The target was a HicA family toxin from a type II toxin-antitoxin system: MRLPPELRSITVRELCAALERDGFVLDRQRGSHRVYYNPQDKRRVVIPYHRPGATLPYGTLKGIISDLGWTEEDFKRLKLL

The starting binder was a nanobody of 118 residues: QVQLVESGGGLVQPGGSLRLSCVASGFTVSSSIMNWFRQAPGKEREFVAGVDSGDGSTYYADSVKGRFTVSRDDAKNTVYLQMNSLKPEDTGVYYCKRTDENTAETLWGQGTQVTVSS

Here is the predicted structure of the unmutated complex.
Amino acid sequence: MRLPPELRSITVRELCAALERDGFVLDRQRGSHRVYYNPQDKRRVVIPYHRPGATLPYGTLKGIISDLGWTEEDFKRLKLL
Amino acid sequence: QVQLVESGGGLVQPGGSLRLSCVASGFTVSSSIMNWFRQAPGKEREFVAGVDSGDGSTYYADSVKGRFTVSRDDAKNTVYLQMNSLKPEDTGVYYCKRTDENTAETLWGQGTQVTVSS
């Protein structure tokens, strides 16, 4: 899936906020990386959290979004658009 | 060289079973989050099951709970997915995925086709 161009500028902090809106919870932190999980299926995702105000490389962001299965409707619902 | 190789896919009738293997090299499976995903034609890739780093806690998508079992054999550096009571809806390419907790880097295998059809 190709991401809407507007997502390329979201920050790590904004991504984590969207995860929390989608029901993910922080499971643990490994140094400057966070592991979140979805309480319904306990699925884990790993988010780089070195600089919460920075953006992620496009490939990293795209991979995370793809694993989450978020659609354009989800981006709007989760306040990323 | 960090690599994942899936095997064990095939054609099976509804109600049948398959066991998928994901053999890892270049890293230790117990040190990473290891997940299975699947992708049906025309659909987005979806999470199936996984095993956490360390103690090997397992987790499953609701659609496969009670039918699929993920396991990890640290001595063979391999993750397995035992799939029972297969349904046509389980058809797709199954991928093994490694996520490194320290770098957030991911690695995908090439996938193995599972087809559930009469």

The site on the target centred on a basic stretch of strands bearing Arg28, Arg30, Lys42, Arg43 and Arg44, interspersed with His33, Tyr37, Val35, Val45 and Val46. Helical residues Lys62, Gly63, Ser66 and Asp67 and loop residues Met1, Arg2 and Asp41 completed it.

All structures and binding outcomes here were computed, and none was measured in an experiment. Numbering ran sequentially along each chain, without an antibody scheme. Each edit was made to the baseline, meaning the best binder so far. The first baseline was the starting nanobody, which could not be placed reliably on the target.

## Design 1: p.Glu101Asp

This edit shortened an acidic CDR3 side chain, whose partners were unknown, by one methylene. Afterwards, the binder was predicted to hold the target more loosely than the baseline did. Its placement stayed uncertain. Since the charge was preserved, the longer reach of glutamate may have mattered.

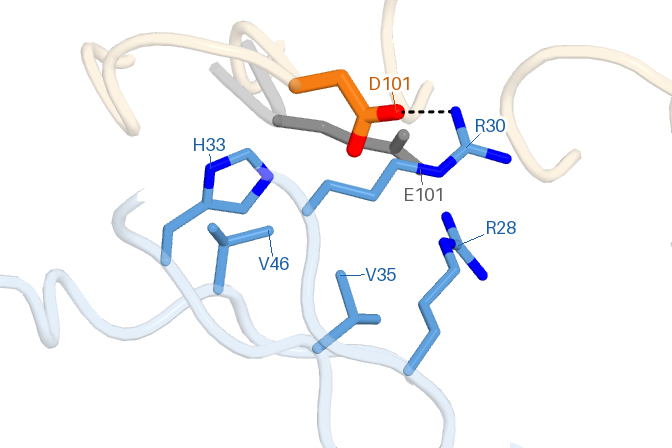
The p.Glu101Asp edit, with the old side chain in gray, the new one in orange, and target Arg28, Arg30, His33, Val35 and Val46 in blue. These views use one predicted model apiece and draw its polar contacts as dashes; the text counts only contacts that most of the models share.

## Design 2: p.Thr103Val

Binder Thr103, in CDR3 and without established contacts, had its hydroxyl exchanged for a methyl group. Binding was expected to be weaker than the baseline's. No dependable pose emerged, but the two residues' similar shapes suggested that polarity was useful here.

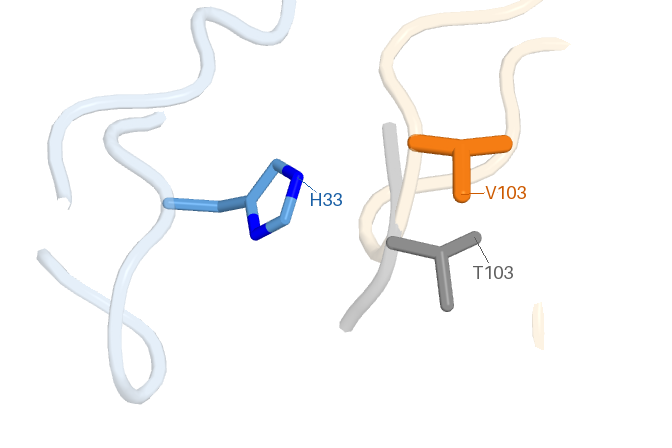
The p.Thr103Val edit beside target His33.

## Design 3: p.Ser53Gly

In CDR2, binder Ser53, which had no assigned partner, lost its side chain. The prediction was that this weakened binding. The complex remained unresolved. Glycine allows many more backbone conformations, so it may have made the loop costlier to order.

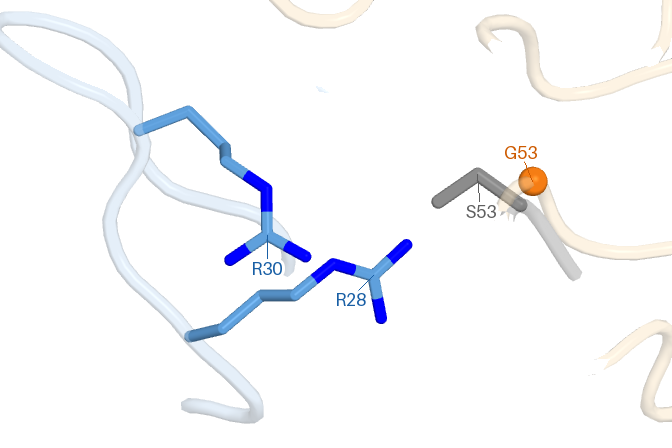
The p.Ser53Gly edit with target Arg28 and Arg30.

## Design 4: p.Asp52Phe

A large aromatic ring replaced the small carboxylate of binder Asp52, a CDR2 residue with undetermined contacts. The computed binding outlook was unfavorable. With no trustworthy pose, excess bulk and lost hydrogen bonding were both possible causes.

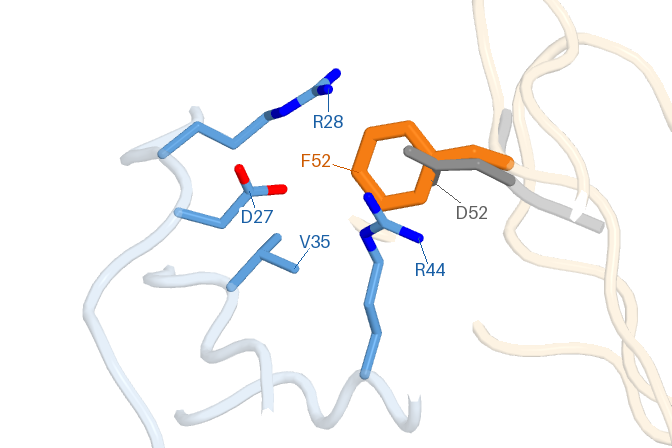
The p.Asp52Phe edit with target Asp27, Arg28, Val35 and Arg44.

## Design 5: p.Ser53Asn

Binder Ser53, still without a known partner, traded its hydroxyl for a larger amide. The modelled grip on the target was looser than the baseline's. No contacts could be assigned to explain this, though extra hydrogen-bonding capacity apparently offered no advantage.

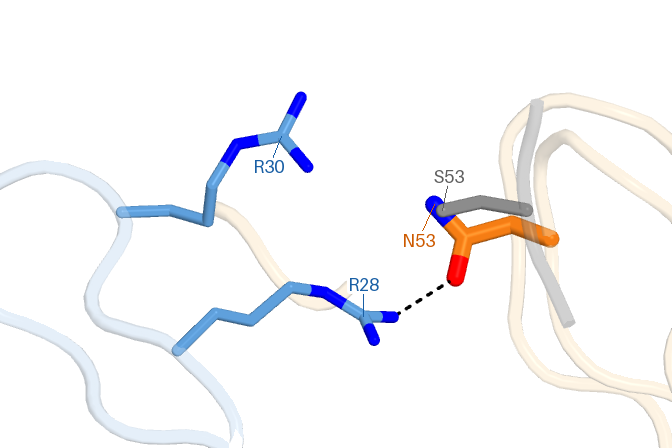
The p.Ser53Asn edit alongside target Arg28 and Arg30.

## Design 6: p.Asp100Lys

This edit reversed the charge of binder Asp100 in CDR3, whose role at the interface was unknown. The variant was expected to bind more weakly than the baseline. Its position was uncertain, but adding positive charge plausibly worked against an approach to so many target arginines.

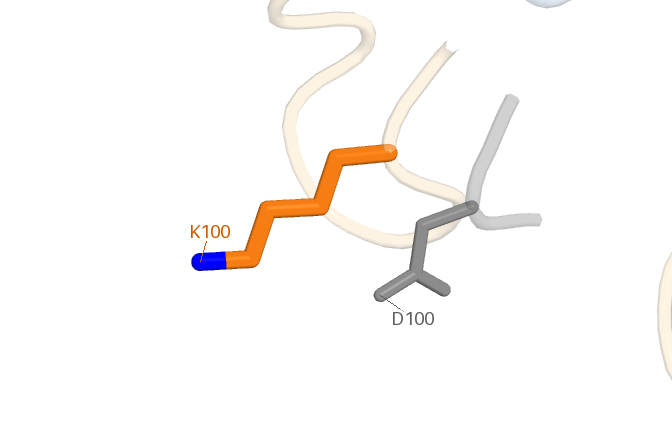
The p.Asp100Lys edit, with no target residue near enough to draw.

## Design 7: p.Tyr59Phe

Binder Tyr59 in CDR2, with no contacts defined, kept its ring and lost its hydroxyl. The calculation suggested that this weakened binding. The pose stayed in doubt, although so small an edit pointed to some value in the hydroxyl itself.

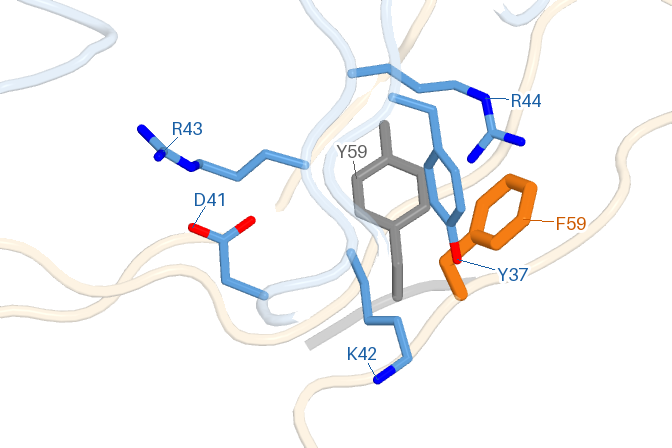
The p.Tyr59Phe edit with target Tyr37, Asp41, Lys42, Arg43 and Arg44.

## Design 8: p.Tyr59Gln

The same tyrosine became glutamine, which offered a polar tip without a ring. The predicted effect on binding was negative. Again there was no reliable interface to inspect, but polarity alone seemed a poor substitute for tyrosine.

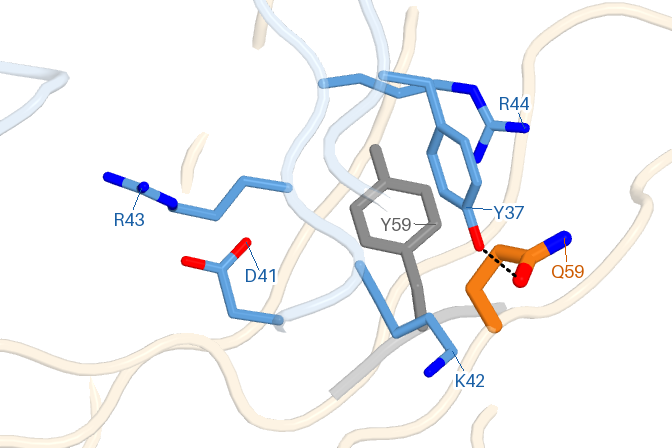
The p.Tyr59Gln edit near target Tyr37, Asp41, Lys42, Arg43 and Arg44.

## Design 9: p.Ile33Leu

In CDR1, binder Ile33, whose neighbours on the target were undetermined, became its isomer leucine. The binder was then predicted to hold on less tightly than the baseline. It found no convincing pose. With size and hydrophobicity nearly unchanged, the position of the branch was the likely difference.

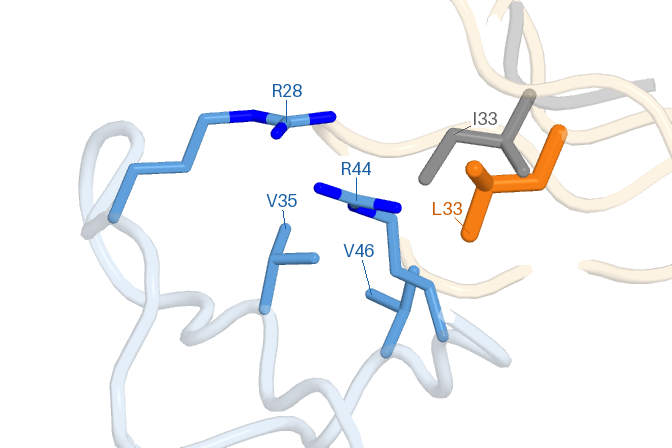
The p.Ile33Leu edit with target Arg28, Val35, Arg44 and Val46.

## Design 10: p.Tyr59Lys

A flexible, positively charged lysine replaced binder Tyr59, whose contacts remained undefined. Expected binding fell below the baseline's, and the placement was again unreliable. Charge repulsion may have contributed, but the simplest reading of all three replacements was that this position preferred a ring and a hydroxyl together.

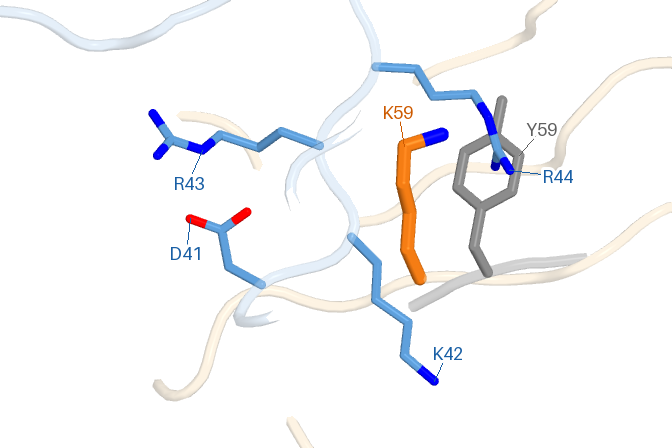
The p.Tyr59Lys edit beside target Asp41, Lys42, Arg43 and Arg44.

## Design 11: p.Lys97Trp

Binder Lys97, at the base of CDR3 and with no identified partner, became tryptophan. This was predicted to weaken binding. Without a settled pose, the loss of the charged amine could not be separated from the cost of fitting a bulky indole.

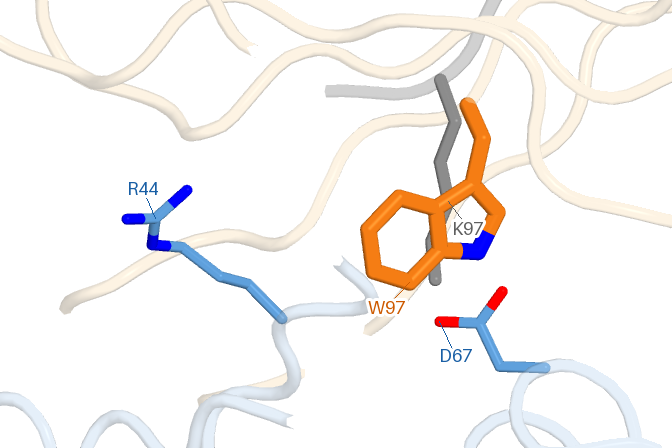
The p.Lys97Trp edit with target Arg44 and Asp67.

## Design 12: p.Asp52Leu

Binder Asp52, its contacts still unknown, gave way to a similarly branched but nonpolar leucine. The modelled outlook was poorer than the baseline's. No credible interface appeared. Taken with phenylalanine, the result suggested that hydrophobic side chains did not suit this position.

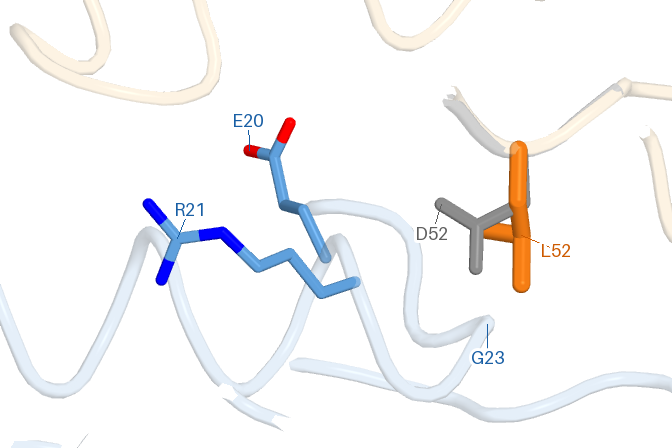
The p.Asp52Leu edit with target Glu20, Arg21 and Gly23, the old binder superposed on the new pose.

## Design 13: p.Asp52Asn

Here the carboxylate of binder Asp52, which had no established partner, became a neutral amide of nearly the same size. After this edit, the binder was predicted to hold the target more tightly, and the design became the baseline.

The complex now had a pose clear enough to read. Binder Asn52 hydrogen-bonded to the backbone of target Lys42 and rested against target Arg44. Removing an acid might seem unhelpful beside a basic surface, but asparagine can donate a hydrogen bond to a backbone carbonyl, which a charged aspartate cannot. Phenylalanine and leucine had also removed the charge, so the benefit probably came from the compact amide.

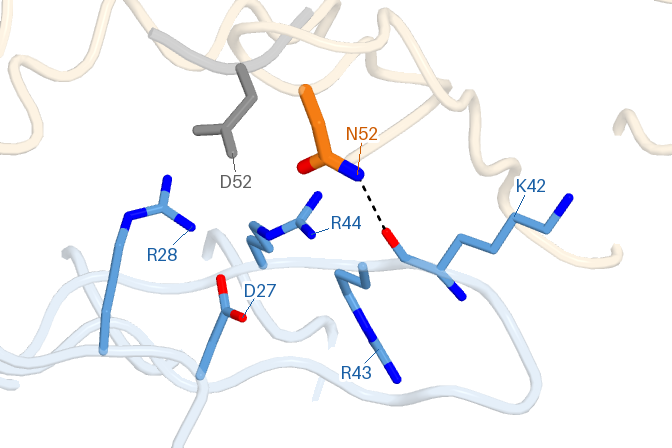
The p.Asp52Asn edit with target Asp27, Arg28, Lys42, Arg43 and Arg44.

## Design 14: p.Ile33Thr

In the baseline carrying Asn52, binder Ile33 lay against target Arg44. It was replaced by threonine, also beta-branched but smaller and polar. Binding was expected to be far weaker than the baseline's.

The well-defined pose disappeared. Arginine has a hydrocarbon stem that can pack against nonpolar groups, and threonine probably offered too little such surface. Together with the leucine result, this implied that both the shape and the hydrophobicity of isoleucine counted.

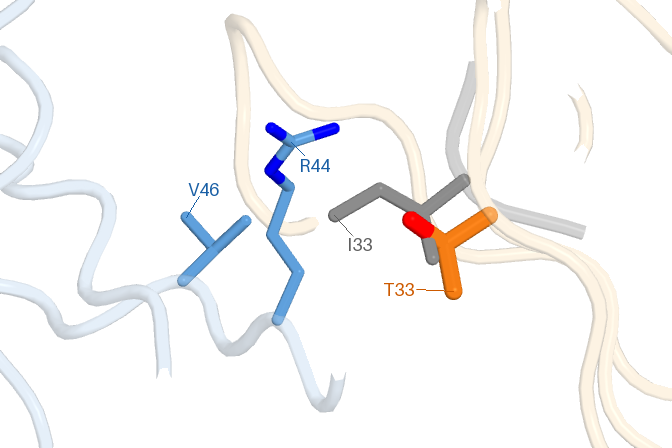
The p.Ile33Thr edit beside target Arg44 and Val46.

## Design 15: p.Thr58Asn

Binder Thr58 in CDR2, which only grazed target Asp41 and Lys42, became asparagine. The prediction was that binding weakened. The placement also became uncertain, which such marginal contacts did not explain. Threonine favors extended backbone conformations and may have been supporting the binder's local structure.

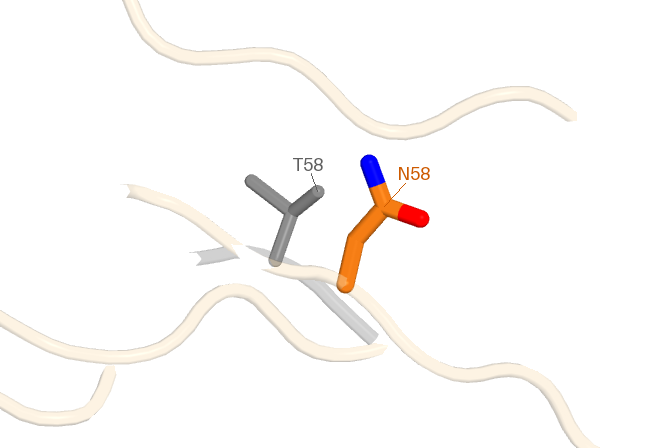
The p.Thr58Asn edit, with no target residue within drawing distance.

## Design 16: p.Ser53Pro

Binder Ser53, in only glancing contact with target Arg28, was changed to proline. The computed binding outlook was favorable, and Pro53 joined Asn52 in the baseline.

The proline ring packed against target Arg44. That arginine also gained a hydrogen bond from binder Asn52 and a salt bridge with binder Glu101, while farther away binder Glu44 formed a salt bridge with target Lys62. Proline restricts the backbone and may have held CDR2 in a shape that seated the whole binder better. This fitted the poorer results for the more flexible glycine and asparagine, although both were tried before Asn52 was present.

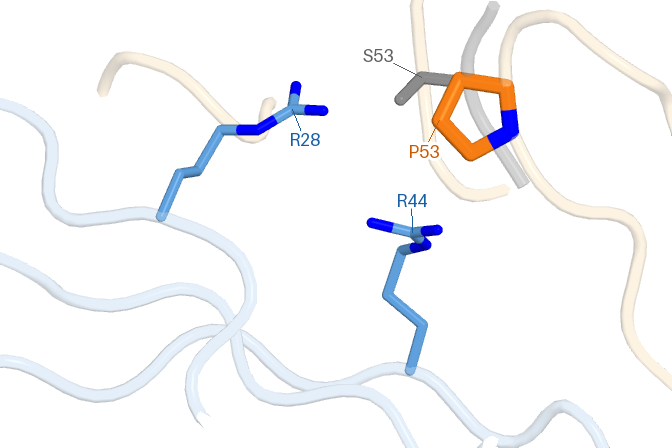
The p.Ser53Pro edit with target Arg28 and Arg44.

## Design 17: p.Lys97Asn

Binder Lys97, which formed a salt bridge with target Asp67, became a shorter, neutral asparagine. The binder was then predicted to hold on far more loosely than the baseline did.

It could no longer be placed with confidence. Asparagine lacked both the charge and the reach of lysine, and tryptophan had earlier removed the same charge. The pairing with target Asp67 therefore seemed to be an important anchor.

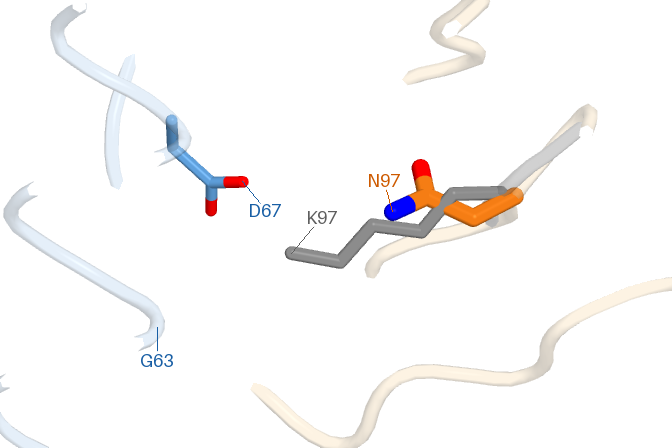
The p.Lys97Asn edit with target Gly63 and Asp67, the variant superposed on the earlier design's pose.

## Design 18: p.Ser57Pro

Binder Ser57 in CDR2, which just brushed target Lys42, was replaced by proline. For this variant, binding was expected to be stronger than the baseline's, and the edit was kept.

Binder Pro57 packed against target Lys42, while the hydrogen bond between binder Asn52 and target Arg44 was lost. Closer packing and a stiffer loop presumably outweighed that loss, a reminder to judge the interface as a whole.

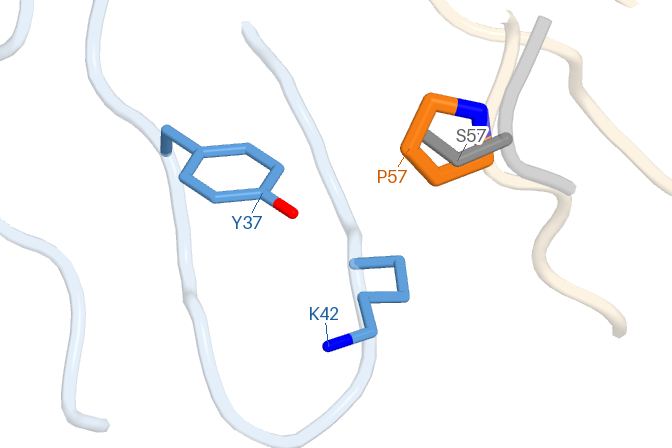
The p.Ser57Pro edit beside target Tyr37 and Lys42.

## What the predictions favored

The best design overall carried p.Asp52Asn, p.Ser53Pro and p.Ser57Pro: QVQLVESGGGLVQPGGSLRLSCVASGFTVSSSIMNWFRQAPGKEREFVAGVNPGDGPTYYADSVKGRFTVSRDDAKNTVYLQMNSLKPEDTGVYYCKRTDENTAETLWGQGTQVTVSS

Its predicted binding was far better than the starting nanobody's, and its interface was modelled with confidence.

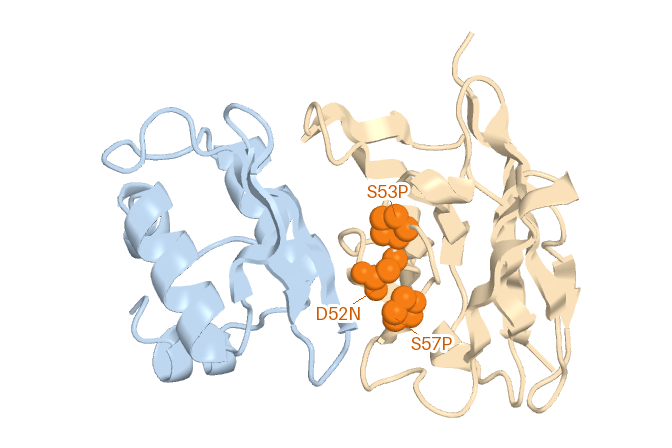
The whole final complex, with the target in pale blue, the binder in pale orange and the side chains that differed from the start as orange spheres.

The predictions favored a binder that surrounded target Arg44. That meant a beta-branched hydrophobe at binder position 33, a small amide at 52, a proline at 53 and a long acidic side chain at 101 for the salt bridge. Binder Ile33 also covered target Val45, and binder Glu101 lay against target Val35 and Val46. Target Lys42 was a second focus, with binder Asn52 bonding to its backbone and binder Pro57 and Tyr59 packing against it, the tyrosine also reaching target Arg43.

On the helical side, the favored residue at binder position 97 was lysine, paired with target Asp67. Framework residues contributed too, although no edit tested them: binder Phe37 met target Ser66 and Asp67, and binder Glu44 engaged target Met1 and Lys62. In CDR3, binder Thr99 touched target Val46, while binder Ala104 and the backbone of Thr103 held target His33.

The edits most to avoid were a small polar residue at binder position 33 and a short neutral one at 97. The predictions also disfavored hydrophobes at 52, glycine or asparagine at 53, asparagine at 58, a positive charge at 100 and tryptophan at 97, as well as the conservative swaps tried at 33, 59, 101 and 103. They favored keeping those packing and charged residues while giving CDR2 a compact hydrogen-bond donor and well-placed prolines.